# Side-chain preferences of a minibinder against a peptidoglycan binding-like domain

The target is a peptidoglycan binding-like domain-containing protein from Azospirillum, and the sequence used may represent a single domain of it.

Target sequence: MNRRLLPALTGAMLCGSLLLATPAFAACETDNLPDEMRLAFISGAQEALNEHGFNAGPVDGKMGSRTRTAIRSYQRAAKLPVDGCATQGLLDHLNFSQPKIYGPGKRR

The site is largely helical and is engaged by a 76-residue minibinder.

Starting binder sequence: LKAMFKTIEKKLERLLKEDEEEAKKFLDAFASPMSRRSLIELLKYLAKDPKFRNLVIEIIEKIENGEYDFSGDENQ

Co-folded model of the target and the binder:
């Protein structure tokens, strides 16, 4: 009875649905900052990512999909936590780490 | 780094014209999430202009007093 009627309970009911309900839930440290501060962090990240060839899009301080993708690409290459956040740690790595890490837009 | 510092500078300059205490609060709040290295670079950038001198000095004193938690400065 329950064994045949419960296969639906073991489906994707537990793992995916609740987490997918918060796709824009950013636990980024910068989310708690006033808008102007958050703009500064995001624009700084966009500028640095573009300089490194990661194509973050326009430097407008807006976290769009291009910017988030570029952040994640850099984080993967730099072996940082891949969270898609324009954190101070990301900016520090982009601006100060050596050797510099370049994306497909800069082949050197 | 320059785009971030320019954004911060523009806001500070505007606040200094209107209310110096708001400029102090803004810079202090911004310094809290920054790494030590990035904060020092920001202070060097701001120190080039005398109008930021008092703000820069205040933040330096807070750094020396250990008033900032540089948890974002932890390297992995």
């Amino acid at each position: 009875m329950n064994r045949r009627l419960l296969p639906a309970l073991t489906g994707a009911m537990l793992c995916g649905s609740l987490l997918l309900a918060t796709p824009a839930f950013a636990a980024c440290e910068t989310d708690n900052l006033p808008d102007e501060m958050r703009l500064a962090f995001i624009s700084g990240a966009q500028e640095a990512l573009n300089e490194h060839g990661f194509n973050a899009g326009p430097v407008d301080g807006k976290m769009g999909s291009r910017t988030r993708t570029a952040i994640r690409s850099y984080q993967r290459a730099a072996k940082l936590p891949v969270d898609g956040c324009a954190t101070q740690g990301l900016l520090d790595h982009l601006n100060f780490s050596q050797p510099k890490i370049y994306g497909p837009g800069k082949r050197r | 780094l320059k785009a971030m510092f320019k954004t911060i500078e523009k806001k500070l300059e505007r606040l200094l014209k209107e209310d110096e205490e708001e400029a102090k609060k803004f810079l202090d709040a911004f310094a809290s999430p920054m790494s030590r290295r990035s904060l020092i670079e920001l202070l060097k950038y701001l120190a080039k202009d005398p109008k930021f001198r008092n703000l820069v000095i205040e933040i330096i004193e807070k750094i020396e007093n250990g008033e900032y938690d540089f948890s974002g400065d932890e390297n992995q």

Target M37, A40 and F41 form a nonpolar patch that meets binder helices 1 and 2, flanked by the acidic target residues E36 and E47. Target Q88, L91, D92, N95 and F96 form a second surface, which meets the binder's N-terminal residues, helix 3 and the loop preceding that helix. All structures and binding changes come from computational prediction of each variant's interface, not from measurement.

## The nonpolar patch and its borders

The F30M/S35Y design is built from the starting binder and is predicted to be neither stronger nor weaker. In helix 2, F30 lies against target M37, A40 and F41, whereas methionine reaches only M37. Loop residue 35 trades its hydrogen bond to target D92 for packing against Q88, G89 and D92. Target D92 also loses its bond to binder S38 but gains a salt bridge with binder R37, so gains and losses may cancel. Neither mutation is kept.

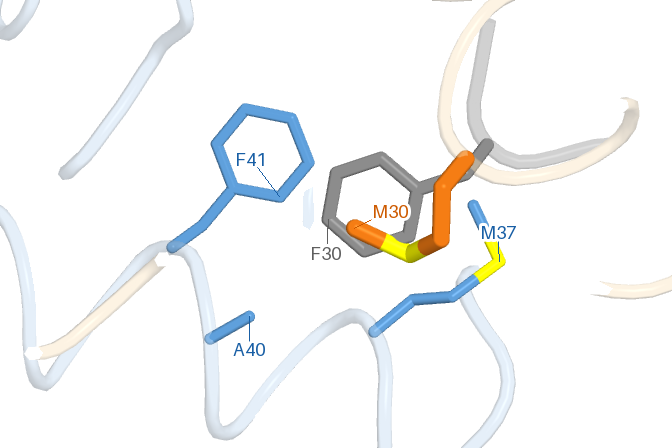
F30M beside target M37, A40 and F41, with the old side chain gray, the new one orange and target residues blue. These views use one predicted model apiece and draw its polar contacts as dashes; the text follows the consensus of the predictions, so the two can differ.

Introduced into the starting binder, K2H and I8L produce no net change in predicted binding and are set aside. In helix 1, position 2 goes from grazing target E47 to hydrogen bonding with it through the backbone, which requires no particular side chain. Position 8 gives up an already marginal contact with target A40.

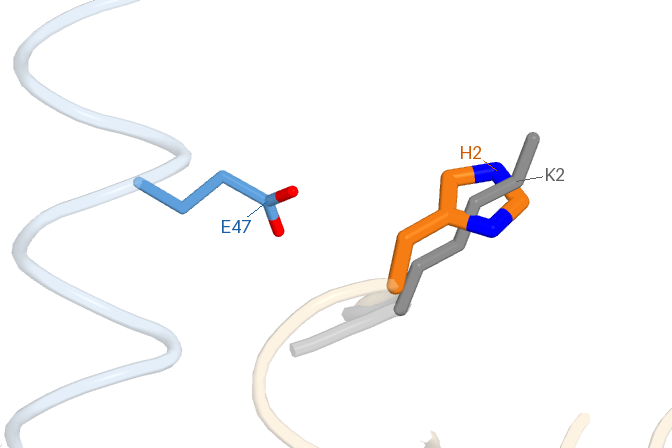
K2H beside target E47.

Predicted binding by the K11W/S38N design trails that of the starting binder. K11 in helix 1 originally forms a salt bridge with target E36, and S38 in helix 3 hydrogen bonds to target Q88 and D92. The variant cannot be placed reliably, but losing the positive charge or lengthening the hydrogen-bonding side chain could each be costly.

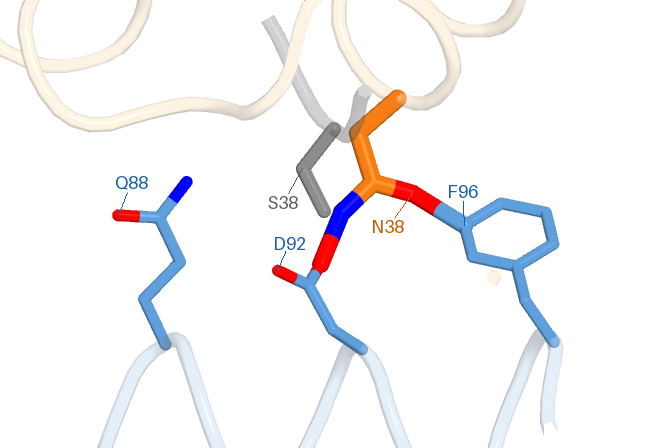
S38N with target Q88, D92 and F96.

For this binder, I8M with F26I is predicted to hinder binding. I8 originally skims target A40, while F26 in helix 2 rests on target M37. The new contacts are uncertain, although isoleucine may be a poor substitute for the broad aromatic face that suits a methionine partner.

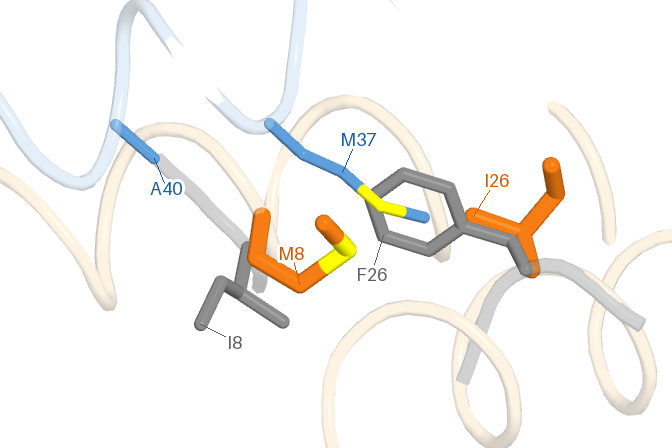
F26I and I8M with target M37 and A40.

With M4L and F30I, the binder is expected to bind more weakly than the starting design. M4 in helix 1 originally contacts target A40, F41 and L91, sharing the first two with binder F30. No dependable pose emerges. Both replacements are nonpolar, which suggests that shape matters here as well as hydrophobicity.

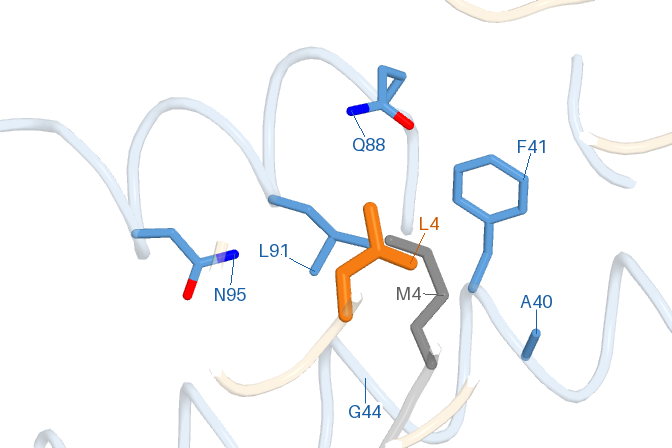
M4L among target A40, F41, G44, Q88, L91 and N95.

When the binder is modified through M4F and Y45F, its predicted affinity holds steady, and neither mutation is retained. F4 meets target A40, F41 and L91 just as methionine does, so there appears to be room for a ring. Position 45 in helix 3 makes no persistent target contact with either side chain.

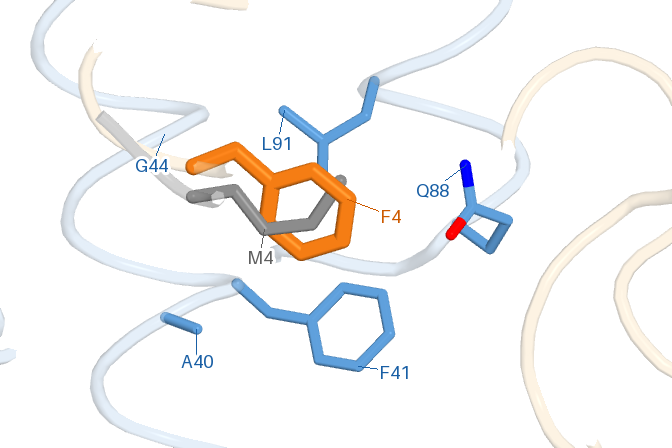
M4F among target A40, F41, G44, Q88 and L91.

## The N-terminus and helices 1 and 2

The L1M/A3V design, also built from the starting binder, is predicted to be neither stronger nor weaker. M1 preserves leucine's packing against target N95 and F96 and adds a backbone hydrogen bond to target E47. Position 3 loses its own backbone bond to that glutamate while extending its packing to target S43 and V59. The exchange appears even and is not carried forward.

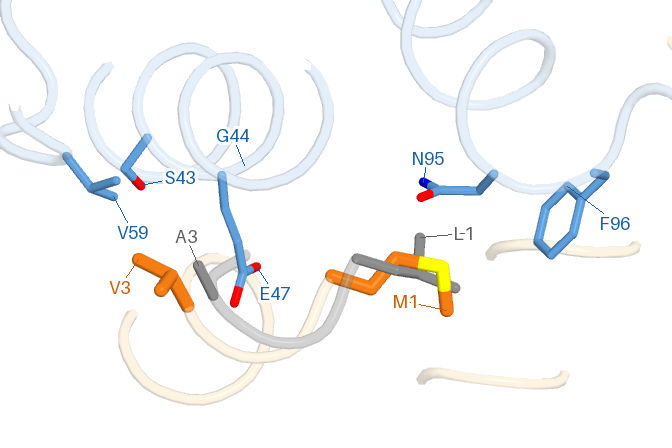
A3V and L1M with target S43, G44, E47, V59, N95 and F96.

Introduced together, T7G and K11H produce a loss in predicted binding. The variant's placement is unresolved. Glycine removes the side chain that rests on target A40 and may loosen helix 1, while histidine, shorter than lysine and mostly uncharged, is unlikely to preserve the salt bridge to target E36.

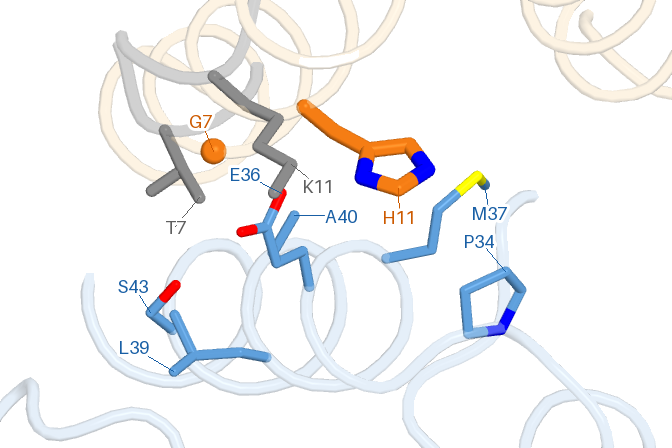
K11H and T7G with target P34, E36, M37, L39, A40 and S43.

Computed binding by the I8T/F26V design falls short of the starting binder's, and its contacts cannot be assigned. Threonine adds polarity near target A40, and valine removes the ring lying on target M37. Both losses involving F26 fit a need for that ring, although each also changes binder I8.

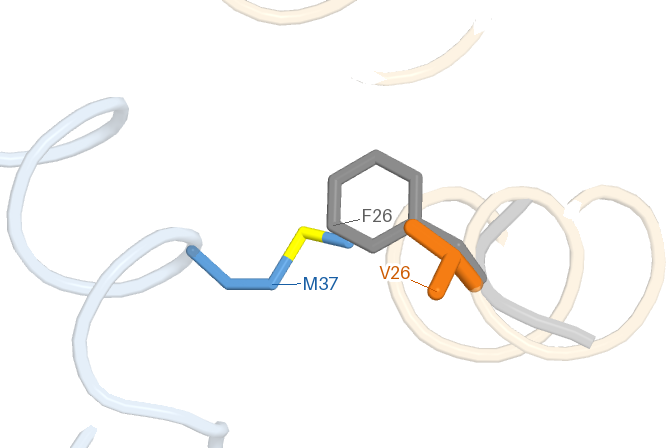
F26V beside target M37.

The combination of I8R and F30V is predicted to hinder binding severely, leaving no well-defined pose. Arginine brings a charge toward nonpolar target A40, and valine is probably too short to span target M37, A40 and F41 as phenylalanine does.

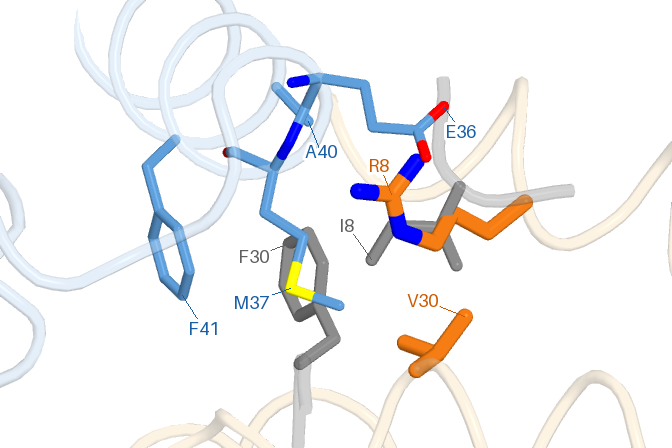
F30V and I8R with target E36, M37, A40 and F41.

Carrying L1Q and F30Q, the binder is expected to bind far more weakly than the starting design. L1 originally covers target N95 and F96, and F30 covers the nonpolar patch. The new arrangement is uncertain, but burying polar amides at either location could cost their hydrogen bonds to water with little return.

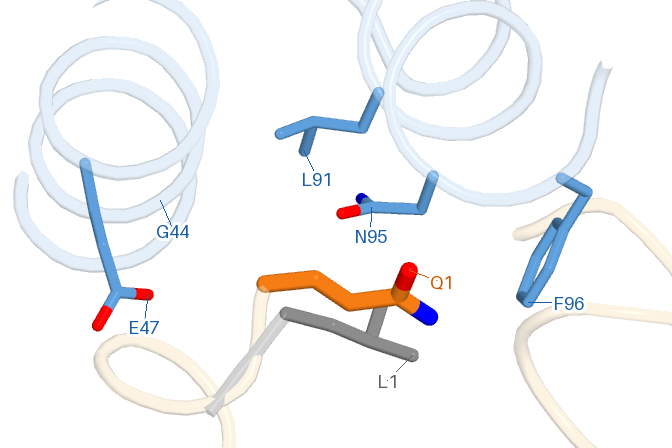
L1Q, with the variant laid onto the earlier design's pose, among target G44, E47, L91, N95 and F96.

## The interface rim and its neighboring helices

When the binder is modified through L1M and M34V, its predicted affinity rises, making this the best design so far. M1 keeps the contacts with target N95 and F96 and adds a backbone hydrogen bond to target E47. In the loop after helix 2, M34 only brushes target F41 and Q88, whereas valine settles against F41. Binder T7 and I8 gain packing against target L39 and A40, respectively, while binder F30 leaves target A40 and binder S38 loses its bond to target Q88. The neutral result for L1M/A3V hints that V34 matters more, but neither mutation is isolated. Both are carried forward.

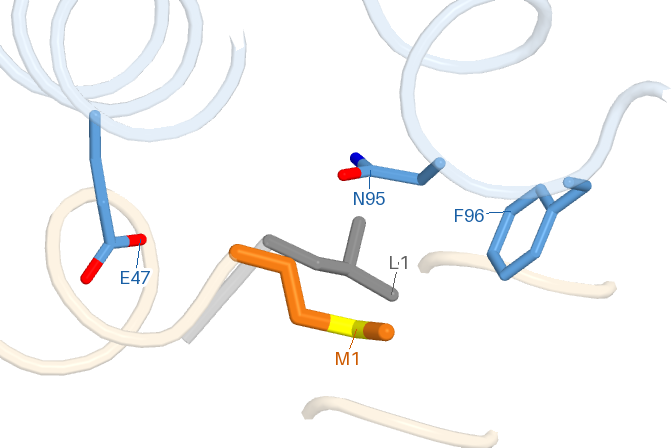
L1M with target E47, N95 and F96.

The M1R/K2W design is built from the best design so far and is predicted to be the weaker binder. Beforehand, both positions donate backbone hydrogen bonds to target E47, and M1 lies against target N95 and F96. The variant has no reliable pose, though a charge at position 1 or a bulky ring beside it might disturb this arrangement.

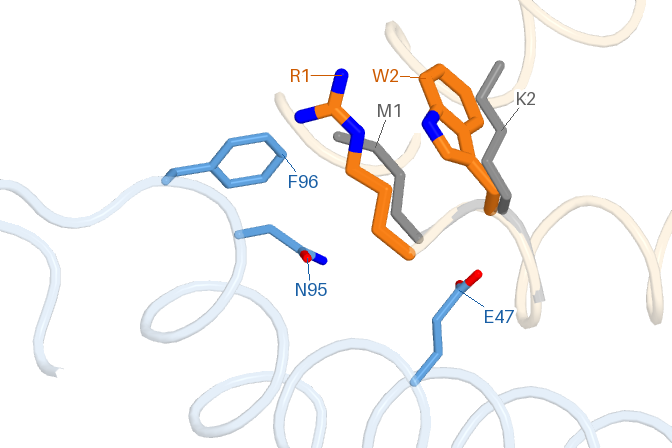
M1R and K2W with target E47, N95 and F96.

Introduced into the best design so far, F30W and R37M produce a large loss in predicted binding. F30 contacts target M37 and F41 in the parent, and R37 in helix 3 leans on target F96. The replacements cannot be located with confidence. Tryptophan may overfill the patch, and methionine gives up a positive charge near an aromatic and acidic surface.

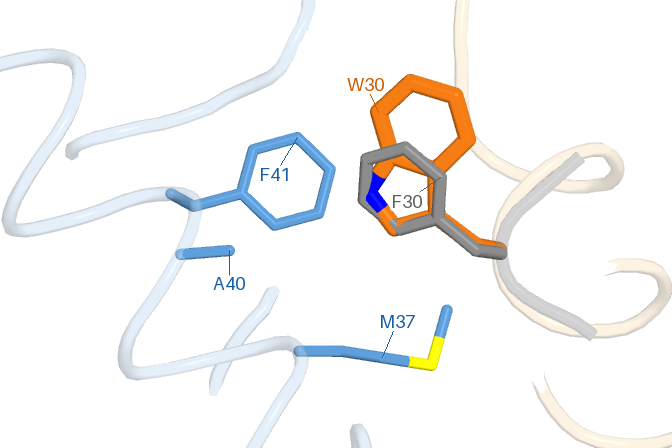
F30W with target M37, A40 and F41.

Predicted binding by the S35I/E74Q design trails that of the best design so far, and its geometry is uncertain. S35 touches target Q88 and hydrogen bonds to target D92, while E74 in the C-terminal tail has no lasting contact. Because the neutral design containing S35Y also lacks that bond, isoleucine's branching near the loop backbone may matter more than the missing hydroxyl.

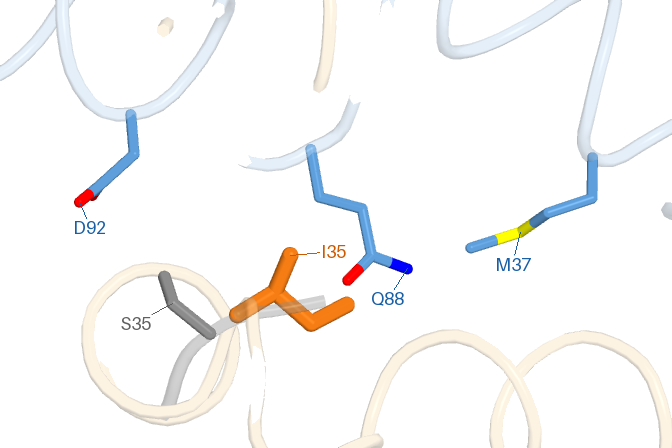
S35I with target M37, Q88 and D92.

For this binder, I8K with D73N is predicted to hinder binding greatly, and no trustworthy pose results. In the parent, I8 sits against target A40 and tail residue D73 has no stable target partner. The likelier cause is therefore a charge at a nonpolar contact, consistent with the design containing I8R.

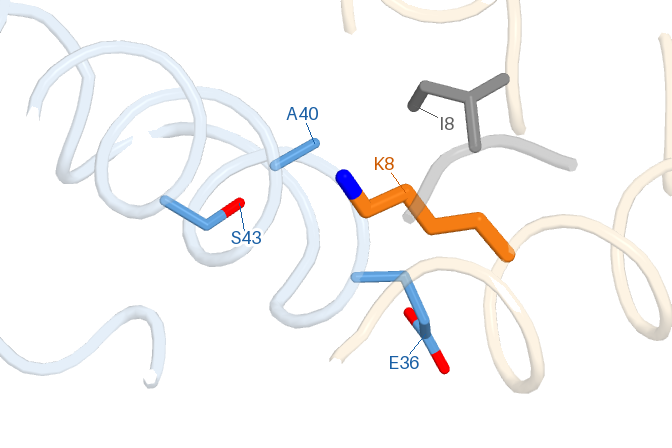
I8K with target E36, A40 and S43.

With V34Q and S35H, the binder is expected to bind far more weakly than the best design so far. Its contacts are unresolved. Glutamine replaces the nonpolar partner of target F41, and histidine may not fit where serine bonds to target D92, so either could contribute.

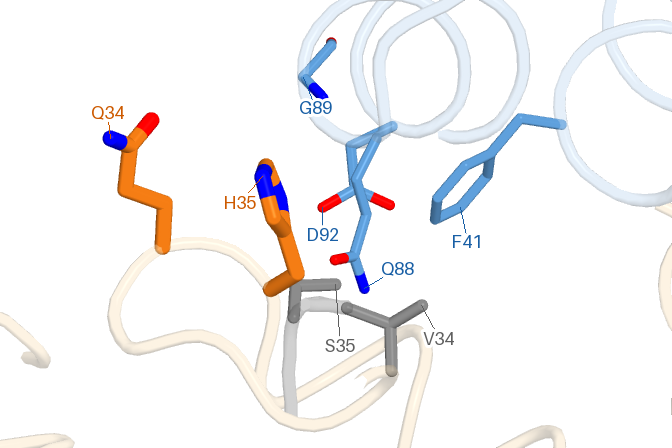
S35H and V34Q with target F41, Q88, G89 and D92.

## The helical faces around target A40 and F41

When the binder is modified through T7V and E74P, its predicted affinity rises, and both mutations join the best design so far. V7 contacts target L39 and A40 as threonine does, binder M4 regains contact with target L91, and position 74 still has no steady partner. Exchanging a hydroxyl for a methyl group plausibly suits this nonpolar surface, although a contribution from proline cannot be excluded.

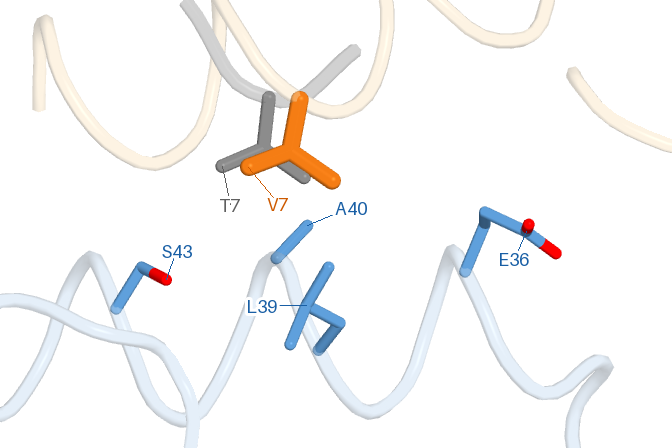
T7V with target E36, L39, A40 and S43.

The E9A/P33I design is built from the best design so far and is predicted to be much the stronger binder. At the end of helix 2, P33 scarcely reaches target Q88, whereas isoleucine packs against target L33 and F41. Position 9 makes no persistent target contact before or after. Broader nonpolar coverage is the apparent explanation, but alanine could also stabilize helix 1. Both mutations are kept.

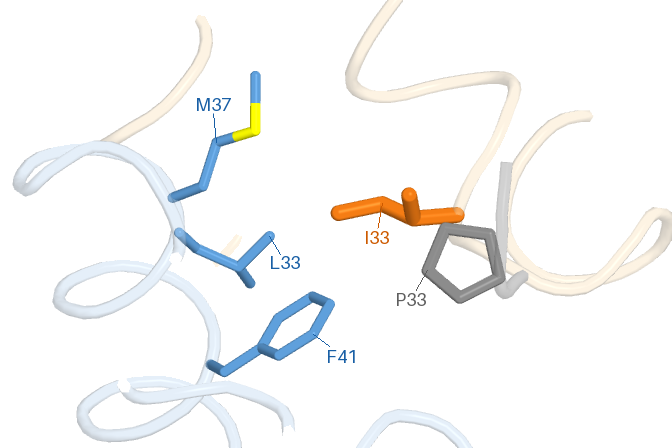
P33I with target L33, M37 and F41.

## The assembled interface

The best design overall carries L1M, T7V, E9A, P33I, M34V and E74P. Its interface is modelled with confidence, and its predicted binding far exceeds that of the starting binder.

Final binder sequence: MKAMFKVIAKKLERLLKEDEEEAKKFLDAFASIVSRRSLIELLKYLAKDPKFRNLVIEIIEKIENGEYDFSGDPNQ

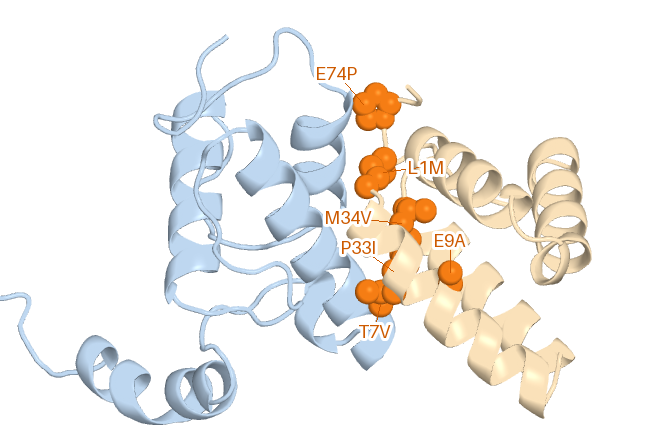
The whole final complex, with the target pale blue, the binder pale orange and side chains that differ from the start shown as orange spheres.

The predictions favor broad nonpolar coverage of target L33, M37, L39, A40 and F41. The binder supplies it through methionine or phenylalanine at position 4, branched aliphatic side chains at 7, 8, 33 and 34, and phenylalanines at 26 and 30. Around this center, they favor positive side chains near target E36, where binder K11 packs and binder R14 forms the salt bridge in the final design. Binder S35 and S38 offer small hydrogen-bond donors to target D92, and the N-terminal backbone bonds to target E47. Methionine or leucine at binder position 1 covers target F96 together with binder R37 and E41.

Because the mutations come in pairs, preferences at single positions remain inferences. With that limit, the predictions disfavor polar or charged side chains at binder positions 1, 8 and 34, glycine at 7, loss of lysine at 11, and isoleucine or valine in place of F26 or F30. They also disfavor glutamine or tryptophan at 30, isoleucine or histidine at 35, and asparagine at 38.